Our target is a VapC family toxin from Gracilinema caldarium, part of a type II toxin-antitoxin system. Against it we have a nanobody, with residues numbered sequentially along each chain and not by an antibody scheme.

Target sequence: MIIVLDASAGIEIGLGRENSQRYRETLEKATKIITSDLYKAEVTNVLWKYVKEKLLNKDEALQRLQYCLNLIDEFIDIADNNYESLIESIR

Starting nanobody: QVQLQESGGGLVQPGGSLRLSCSASGSISSIFFMGWYRQALGKQRELVANIADNGIPIYIDSVKGRFTISRDNAKNMVYLQMNSLKPEDTAVYFCNADTGFSPPSGRIEKYWGQGTQVTVSS

This is the structural model for those sequences.
Amino acid sequence: MIIVLDASAGIEIGLGRENSQRYRETLEKATKIITSDLYKAEVTNVLWKYVKEKLLNKDEALQRLQYCLNLIDEFIDIADNNYESLIESIR
Amino acid sequence: QVQLQESGGGLVQPGGSLRLSCSASGSISSIFFMGWYRQALGKQRELVANIADNGIPIYIDSVKGRFTISRDNAKNMVYLQMNSLKPEDTAVYFCNADTGFSPPSGRIEKYWGQGTQVTVSS
Repeated sequence: MIIVLDASAGIEIGLGRENSQRYRETLEKATKIITSDLYKAEVTNVLWKYVKEKLLNKDEALQRLQYCLNLIDEFIDIADNNYESLIESIR
Repeated sequence: QVQLQESGGGLVQPGGSLRLSCSASGSISSIFFMGWYRQALGKQRELVANIADNGIPIYIDSVKGRFTISRDNAKNMVYLQMNSLKPEDTAVYFCNADTGFSPPSGRIEKYWGQGTQVTVSS
């Protein structure tokens, strides 16, 4: 089963929040976890906000970023022909 | 309070292997990451590897493919298998544990061991 993981779910998992376990149980069913190329920027922006609010320091945010990125098997560029080609091949 | 105790350091020749172990005790229910940092003489302490409670590891680039981190949640142990050791790996290795970010918005807390020396020399 291929699962699309968005940034909000990635952050929930990466910070160990209340719903983290439920999301991780869903991910265990996946043979492949994919997301858009926007995931990296979105996760980075949230973690940067946590640093700005002093809820994380920079080193903690970098470790959580790397963990969030390590959840993903493949990043898909949704802004060009690669996304359309992938959708057609899945059909 | 979380207490961390390392073992397994020593002197080894280039190309050799060592296995580091770390045990955690105390108030351990909130630990999210366990892992290893190292500090070489005259340098700042740097991450080597961490592993989350779900088994997903993080490595720095210079150790990928040579070091393997693993974790036994039932025993609150973390292990670092270090293969193909180089003189550049010479450092004091510190066990580390970090908490999760839990409501109502506590800070991540970090705990450290005393360190174990790893020396890679002819």

The site is largely helical. One stretch of the target presents Glu60, Gln63, Arg64, Gln66, Tyr67 and Asn70, and nearby lie Leu15, Gly16, Arg24, Tyr50, Leu55 and Leu56. Every structure and every change in binding we discuss is a computer prediction, not a laboratory measurement.

Each variant is compared with the parent sequence, meaning the best design so far. Substitutions are always in the binder, and the residues they touch belong to the target.

## Variant 1: positions 53 and 101

We begin with histidine in place of Asp53 and proline in place of Phe101. In CDR2, Asp53 forms a salt bridge with the target's Arg24. In CDR3, Phe101 rests against Leu15, Tyr50 and Leu55, with a backbone hydrogen bond to Leu15.

Against the parent sequence, predicted binding is a tie, so we keep the parent. The nanobody docks differently, with His53 grazing Asn70 and Leu71, and Pro101 against Gly14, Arg64 and Tyr67. The tie therefore says little about the original contacts.

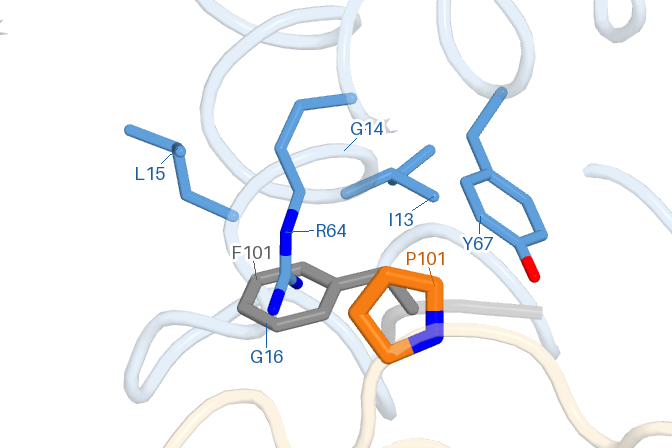
Proline in place of Phe101 near the target's Gly14, Arg64 and Tyr67, with the old binder laid onto the new pose (old side chain gray, new orange, target blue). The close-ups each come from a single predicted structure, whose polar contacts are dashed; the discussion ignores those that don't recur across predictions.

## Variant 2: positions 100, 108 and 110

Next, in CDR3, come aspartate in place of Gly100, valine in place of Ile108 and leucine in place of Lys110. Gly100 brushes the target's Leu15 and Arg64, Ile108 meets Leu56, and Lys110 lies against Glu60.

The predicted effect is to weaken binding. No reliable pose emerges, though losing a positive charge beside Glu60 could contribute.

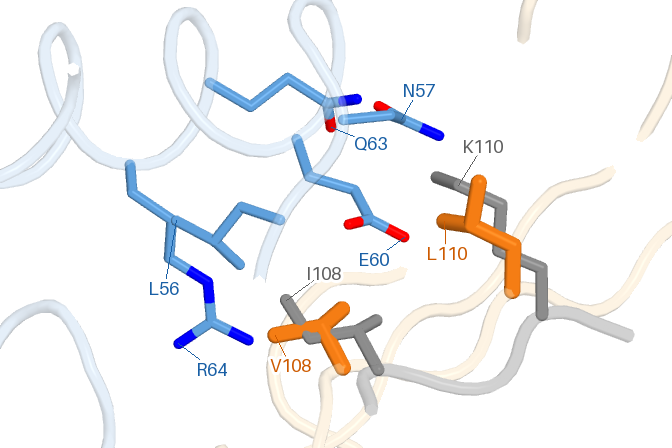
Valine in place of Ile108 and leucine in place of Lys110, near the target's Leu56 and Glu60.

## Variant 3: positions 33 and 54

Here we have tryptophan in place of Phe33, in CDR1, and serine in place of Asn54. Both original residues touch the target's Tyr67, and Phe33 also meets Arg64.

With these substitutions, binding is expected to go down. The model cannot settle on a pose. Tryptophan may be too bulky or serine too short, but we cannot tell.

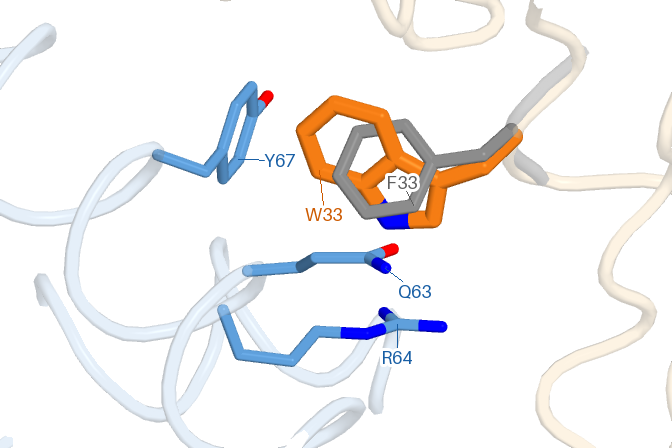
Tryptophan in place of Phe33 near the target's Gln63, Arg64 and Tyr67, with the variant laid onto the earlier pose.

## Variant 4: positions 56 and 98

Now take valine in place of Ile56 and lysine in place of Asp98. Ile56, in CDR2, rests on the target's Asn70, while Asp98, in CDR3, only skims Gln63.

Predicted binding is worse than the parent's, again with uncertain docking. Valine offers less surface, and lysine might be repelled by the target's Arg64.

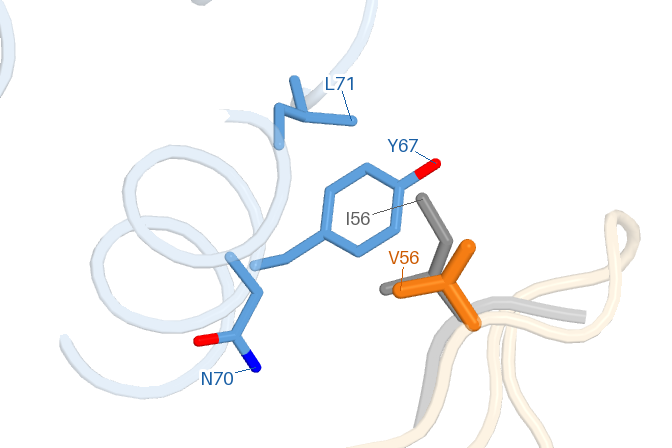
Valine in place of Ile56 near the target's Tyr67, Asn70 and Leu71, with the variant laid onto the earlier pose.

## Variant 5: positions 32 and 105

This variant has leucine in place of Phe32 and valine in place of Ser105. Phe32, in CDR1, sits against the target's Gly16, Arg64 and Tyr67. Ser105 has no lasting contact.

In predicted binding, this is neither a gain nor a loss, and the parent stays. Leu32 makes only glancing contacts, including Gly16 and Arg64, and Val105 has no steady partner. Another hydrophobic residue seems tolerable at 32.

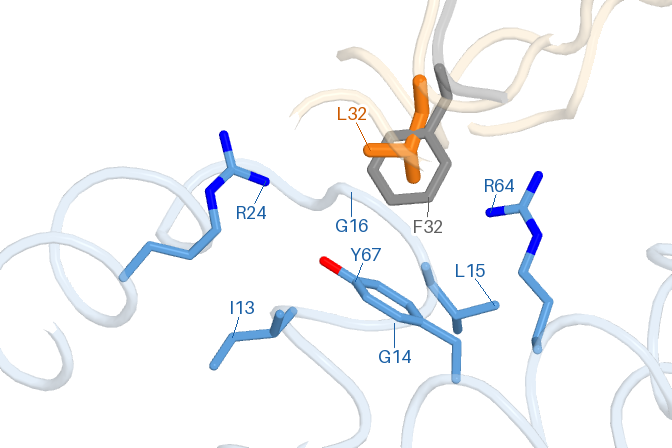
Leucine in place of Phe32, near the target's Gly16, Arg64 and Tyr67.

## Variant 6: positions 56 and 98

Consider phenylalanine in place of Ile56 and glutamine in place of Asp98. The original residues, remember, meet the target's Asn70 and, faintly, Gln63.

The predicted advantage goes to the variant by a wide margin, and it becomes the parent sequence. Phe56 spreads across Gln66, Tyr67 and Asn70, while Gln98 brushes Gln63 and Arg64. The ring plausibly covers more helix, and glutamine removes a negative charge that may sit poorly near the target's Glu60. We cannot divide the credit.

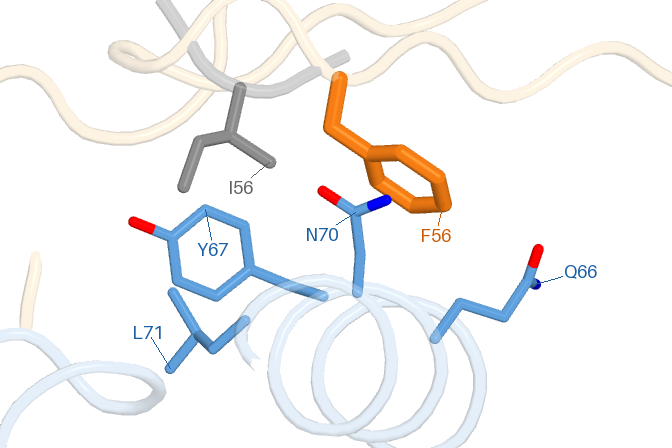
Phenylalanine in place of Ile56, near the target's Gln66, Tyr67 and Asn70.

## Variant 7: positions 54 and 56

Now comes aspartate in place of Asn54, with methionine in place of Phe56. Asn54 leans on the target's Tyr67, and Phe56 covers Gln66, Tyr67 and Asn70.

The pair is predicted to strengthen binding, so we carry both forward. Asp54 adds a hydrogen bond to Tyr67 as the binder's Asp53 loses one, and Met56 touches Tyr67, Asn70 and Leu71. The binder's Gln98 also gains a hydrogen bond to Gln63, and its Leu47 and Ile58 gain packing. The benefit may be spread across this rearrangement.

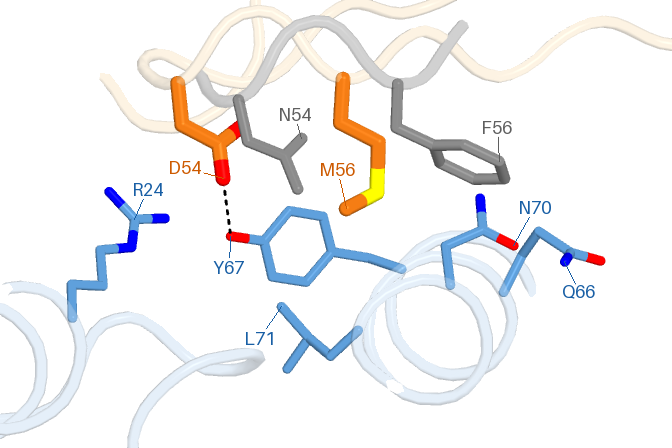
Aspartate in place of Asn54 and methionine in place of Phe56, near the target's Arg24, Tyr67, Asn70 and Leu71.

## Variant 8: positions 33 and 101

What about alanine in place of Phe33 and leucine in place of Phe101? Phe33 touches the target's Gln63, Arg64 and Tyr67. Phe101 meets Leu15, Tyr50, Leu55 and Leu56, and makes backbone hydrogen bonds with Leu15 and Gly16.

Apply these, and predicted binding falls sharply. Ala33 hardly reaches Tyr67, while Leu101 loses Leu55, Leu56 and the Gly16 bond. The smaller side chains probably leave both patches underfilled.

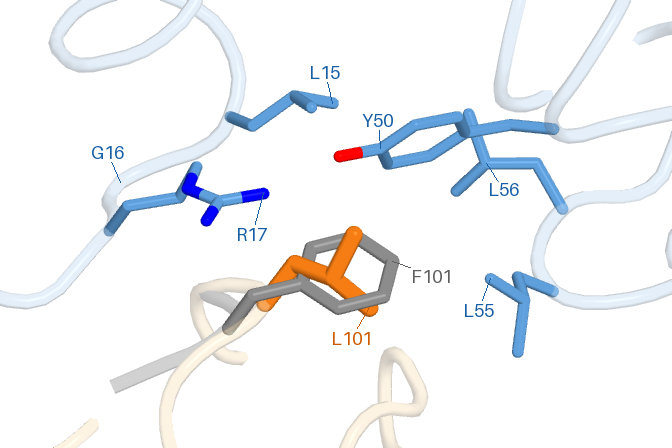
Leucine in place of Phe101, near the target's Leu15, Tyr50, Leu55 and Leu56.

## Variant 9: positions 32 and 106

Next is asparagine in place of Phe32, with valine in place of Gly106. Phe32 lies against the target's Gly14, Gly16, Arg64 and Tyr67, and Gly106 grazes Leu55.

Modelled binding is far worse than the parent's. Asn32 trades that packing for a hydrogen bond to Arg64, and Val106 still only grazes Leu55. Lost hydrophobic cover is a likely cause, though replacing glycine could also strain the loop.

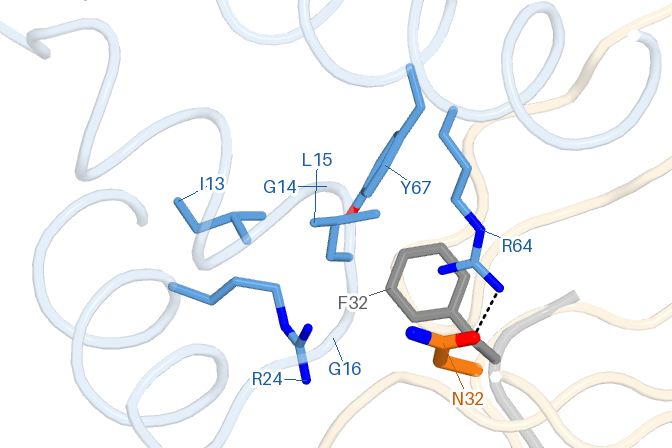
Asparagine in place of Phe32, near the target's Gly14, Gly16, Arg64 and Tyr67.

## Variant 10: positions 56 and 102

Here we put isoleucine in place of Met56 and threonine in place of Ser102. Met56 touches the target's Tyr67, Asn70 and Leu71, while Ser102 hydrogen-bonds to Gly16 through both backbone and side chain.

For predicted binding, this is no step in either direction, so the parent stands. Ile56 retains only Tyr67, and Thr102 keeps the side-chain bond. A new hydrogen bond from the backbone of the binder's Pro57 to Asn70 may offset the losses.

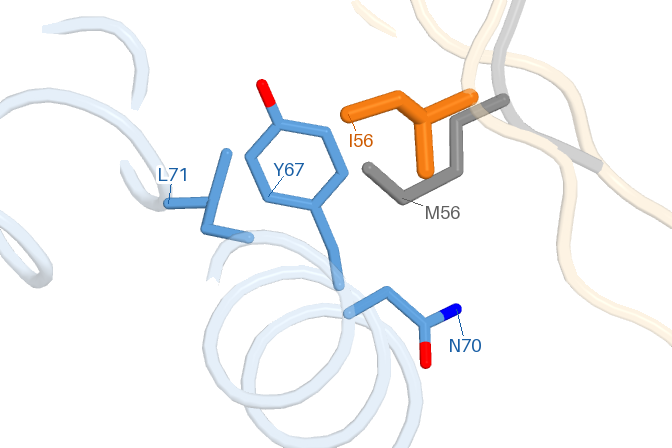
Isoleucine in place of Met56, near the target's Tyr67, Asn70 and Leu71.

## Variant 11: positions 53 and 56

We again have isoleucine in place of Met56, now with serine in place of Asp53. Met56 spans the target's Tyr67, Asn70 and Leu71, and Asp53 pairs with Arg24.

The predicted advantage lies with the parent. Ser53 scarcely reaches Arg24, Ile56 meets Tyr67 and Leu71, and the binder's Gln98 loses a hydrogen bond to Arg64. Since Ile56 also appeared in the preceding tie, the missing salt bridge is the likelier cause.

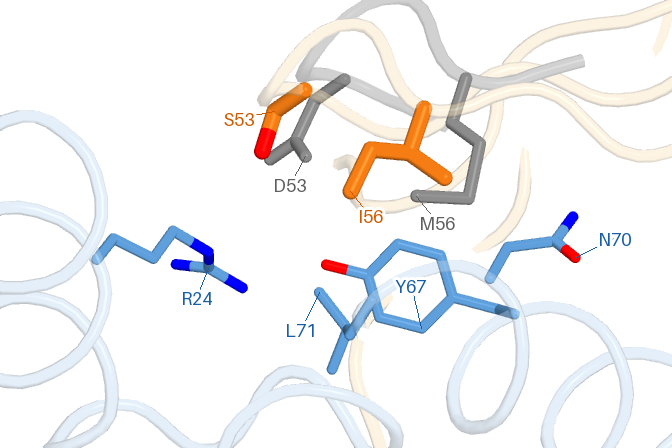
Serine in place of Asp53 and isoleucine in place of Met56, near the target's Arg24, Tyr67 and Leu71.

## Variant 12: positions 56, 107 and 110

This variant combines phenylalanine in place of Met56, glutamate in place of Arg107 and asparagine in place of Lys110. Met56 covers the target's Tyr67, Asn70 and Leu71, Arg107 skims Leu55, and Lys110 forms a salt bridge with Glu60.

Their predicted effect is to strengthen binding, and all three enter the parent sequence. Phe56 again spans Gln66, Tyr67 and Asn70, and Glu107 settles against Leu55. Asn110 hydrogen-bonds to Glu60, as does the binder's Gln98, which releases Gln63. The binder's Phe33 and Ile58 lose contact with Tyr67. Neutral hydrogen bonds apparently can serve at Glu60, although no substitution is isolated.

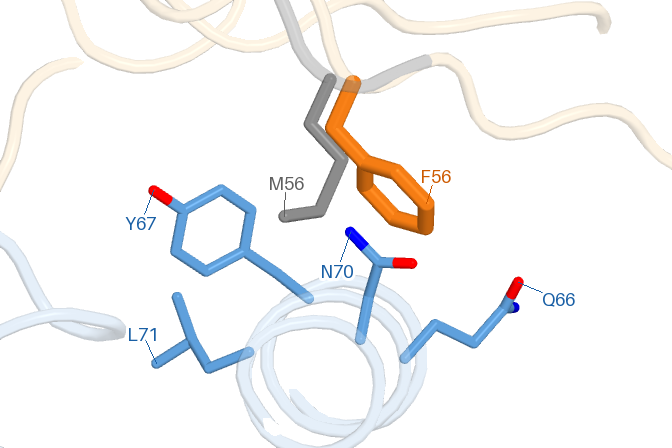
Phenylalanine in place of Met56, near the target's Gln66, Tyr67, Asn70 and Leu71.

## Variant 13: positions 56 and 110

Now take isoleucine in place of Phe56 and tyrosine in place of Asn110. Phe56 lies across the target's Gln66, Tyr67 and Asn70, and Asn110 bonds to Glu60.

With this pair, binding is expected to drop steeply. Ile56 exchanges Gln66 for Leu71. Tyr110 keeps a hydrogen bond to Glu60, but the binder's Gln98 loses its bonds to Glu60 and Arg64. Tyrosine may crowd that polar network, and losing the ring at 56 may also cost.

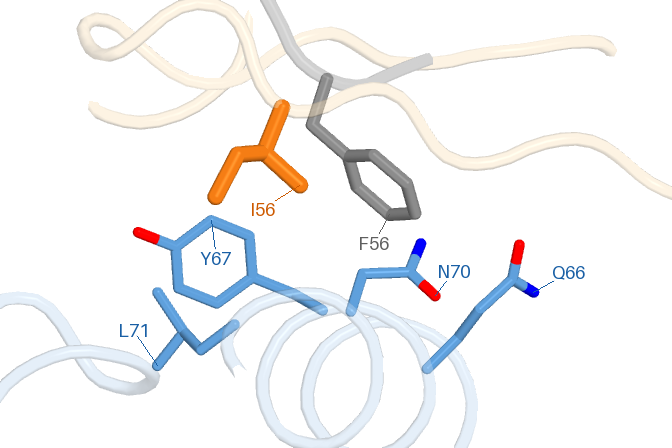
Isoleucine in place of Phe56, near the target's Gln66, Tyr67, Asn70 and Leu71.

## Variant 14: positions 32, 56 and 99

Here are histidine in place of Phe32, aspartate in place of Phe56 and arginine in place of Thr99. Both rings touch the target's Tyr67 and its surroundings, while the backbone of Thr99 hydrogen-bonds to Arg64.

Computed binding is much worse than the parent's, with no dependable pose. Making two hydrophobic contacts polar could be responsible, as could adding a positive charge near Arg64.

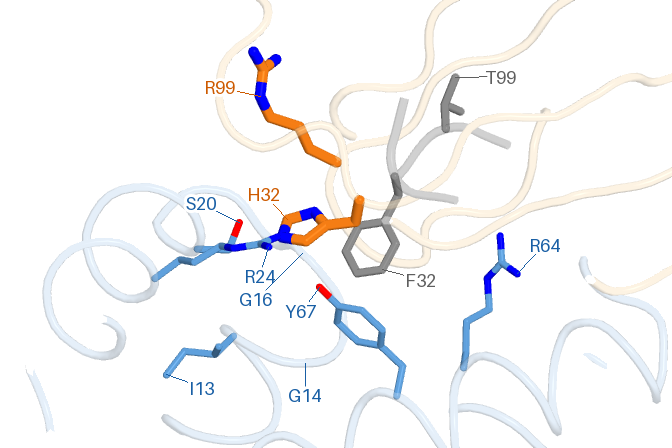
Histidine in place of Phe32 and arginine in place of Thr99, near the target's Gly16, Arg64 and Tyr67.

## Variant 15: positions 54 and 58

We turn to glutamine in place of Asp54 and tyrosine in place of Ile58, both in CDR2. Asp54 packs against and hydrogen-bonds to the target's Tyr67, and Ile58 meets Gln63 and Gln66.

In predicted binding, this is a large step backward. Gln54 keeps the hydrogen bond and touches Arg24, but Tyr58 retains only Gln66. Hydrogen bonds from the binder's Tyr37 to Gln63, Gln98 to Glu60 and Phe101 to Gly16 disappear. The larger side chains may unseat the interface.

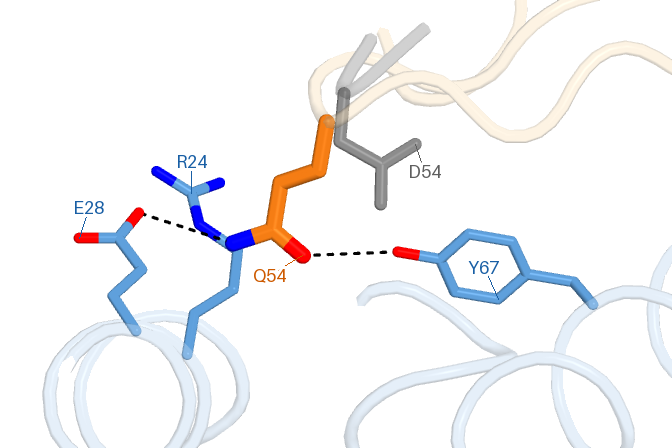
Glutamine in place of Asp54, near the target's Arg24, Glu28 and Tyr67.

## Variant 16: positions 58, 99 and 100

Next come asparagine in place of Ile58, glutamate in place of Thr99 and leucine in place of Gly100. Ile58 rests on the target's Gln63 and Gln66, Thr99 bonds to Arg64, and Gly100 brushes Leu15, Gly16 and Arg64.

The prediction heavily favors the parent. The variant finds no trustworthy pose, so contacts cannot explain why. Perhaps position 100 has little room for a side chain.

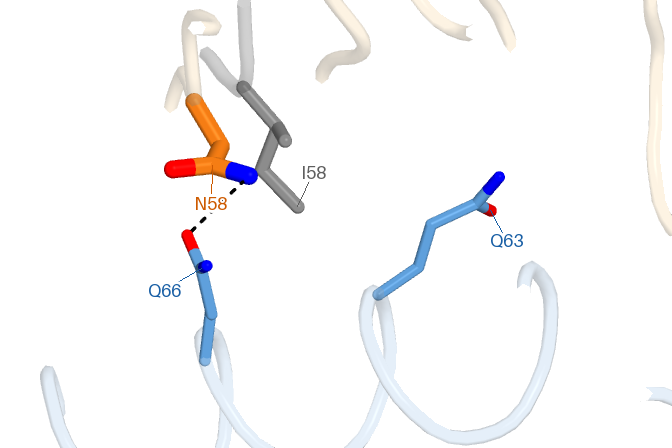
Asparagine in place of Ile58, near the target's Gln63 and Gln66.

## Variant 17: positions 32, 53 and 110

Consider glutamine in place of Phe32, tryptophan in place of Asp53 and lysine in place of Asn110. The originals respectively cover the target's Gly14, Gly16, Arg64 and Tyr67, pair with Arg24, and bond to Glu60.

The modelled effect is to weaken binding greatly. The nanobody shifts, bringing Gln32 to Leu15 and Arg17, Trp53 to Arg17 and Glu18, and Lys110 into a salt bridge with the target's Glu53. These contacts seem a poor replacement for the old ones.

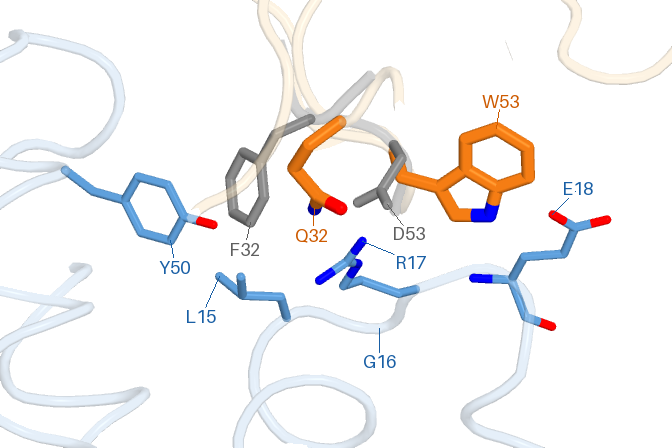
Glutamine in place of Phe32 and tryptophan in place of Asp53, near the target's Leu15, Arg17 and Glu18, with the old binder laid onto the new pose.

## Variant 18: positions 53 and 99

Now we have glutamate in place of Asp53 and phenylalanine in place of Thr99. Asp53 pairs with the target's Arg24, and the Thr99 backbone bonds to Arg64.

Apply these, and predicted binding goes down. Both interactions survive, but CDR3 rearranges. The binder's Phe101 loses Tyr50 and its Gly16 bond, and Gln98 loses Glu60, while Pro103 and Ile108 gain contacts. Bulk at 99 may disturb the loop, though the longer acid at 53 could contribute.

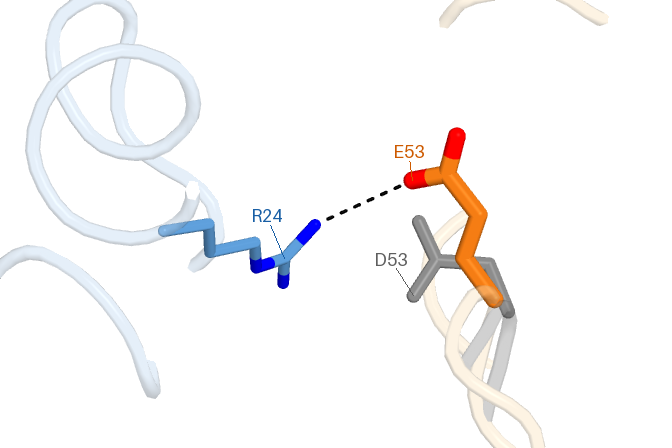
Glutamate in place of Asp53, near the target's Arg24.

## What this target wants

The best design is variant 12, which differs from the start at Asp54, Phe56, Gln98, Glu107 and Asn110. It is predicted to bind far better, with a confidently modelled interface.

Final nanobody: QVQLQESGGGLVQPGGSLRLSCSASGSISSIFFMGWYRQALGKQRELVANIADDGFPIYIDSVKGRFTISRDNAKNMVYLQMNSLKPEDTAVYFCNAQTGFSPPSGEIENYWGQGTQVTVSS

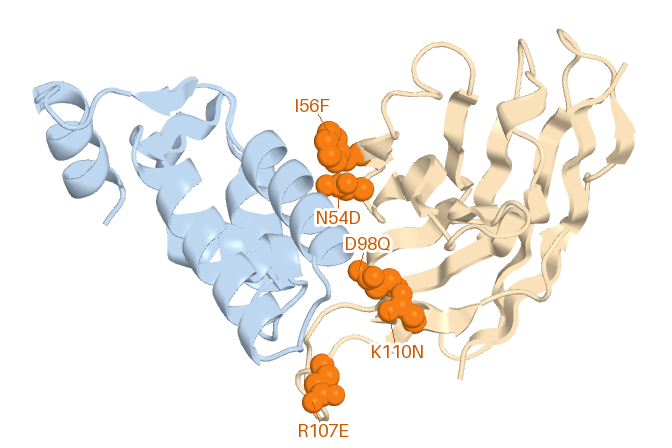
The whole final complex, with the target pale blue, the binder pale orange and side chains that differ from the start as orange spheres.

Because substitutions always came in groups, our lessons are inferences. The predictions favor hydrophobic cover at several binder positions. Phe32 and Phe33 lie against the target's Arg64, though leucine seems tolerated at 32. Phe101 fills the patch formed by the target's Leu15, Tyr50, Leu55 and Leu56. Position 56 suits phenylalanine or methionine over the target's Tyr67 and Asn70, with Ile58 beside it.

Around these, they favor compact polar groups. The binder's Asp53 pairs with the target's Arg24, and Asp54 bonds to Tyr67. Its Gln98 and Asn110 share the target's Glu60, while its Tyr37 and Asn50 hold Gln63. The CDR3 backbone should stay positioned to bond with the target's Leu15, Gly16 and Arg64.

The predictions discourage polar residues at binder position 32, shrinking both 33 and 101, and adding bulk at 58, 99, 100 or 110. Above all, they favor preserving the whole network, since a new residue can keep its own bond while its neighbours lose theirs.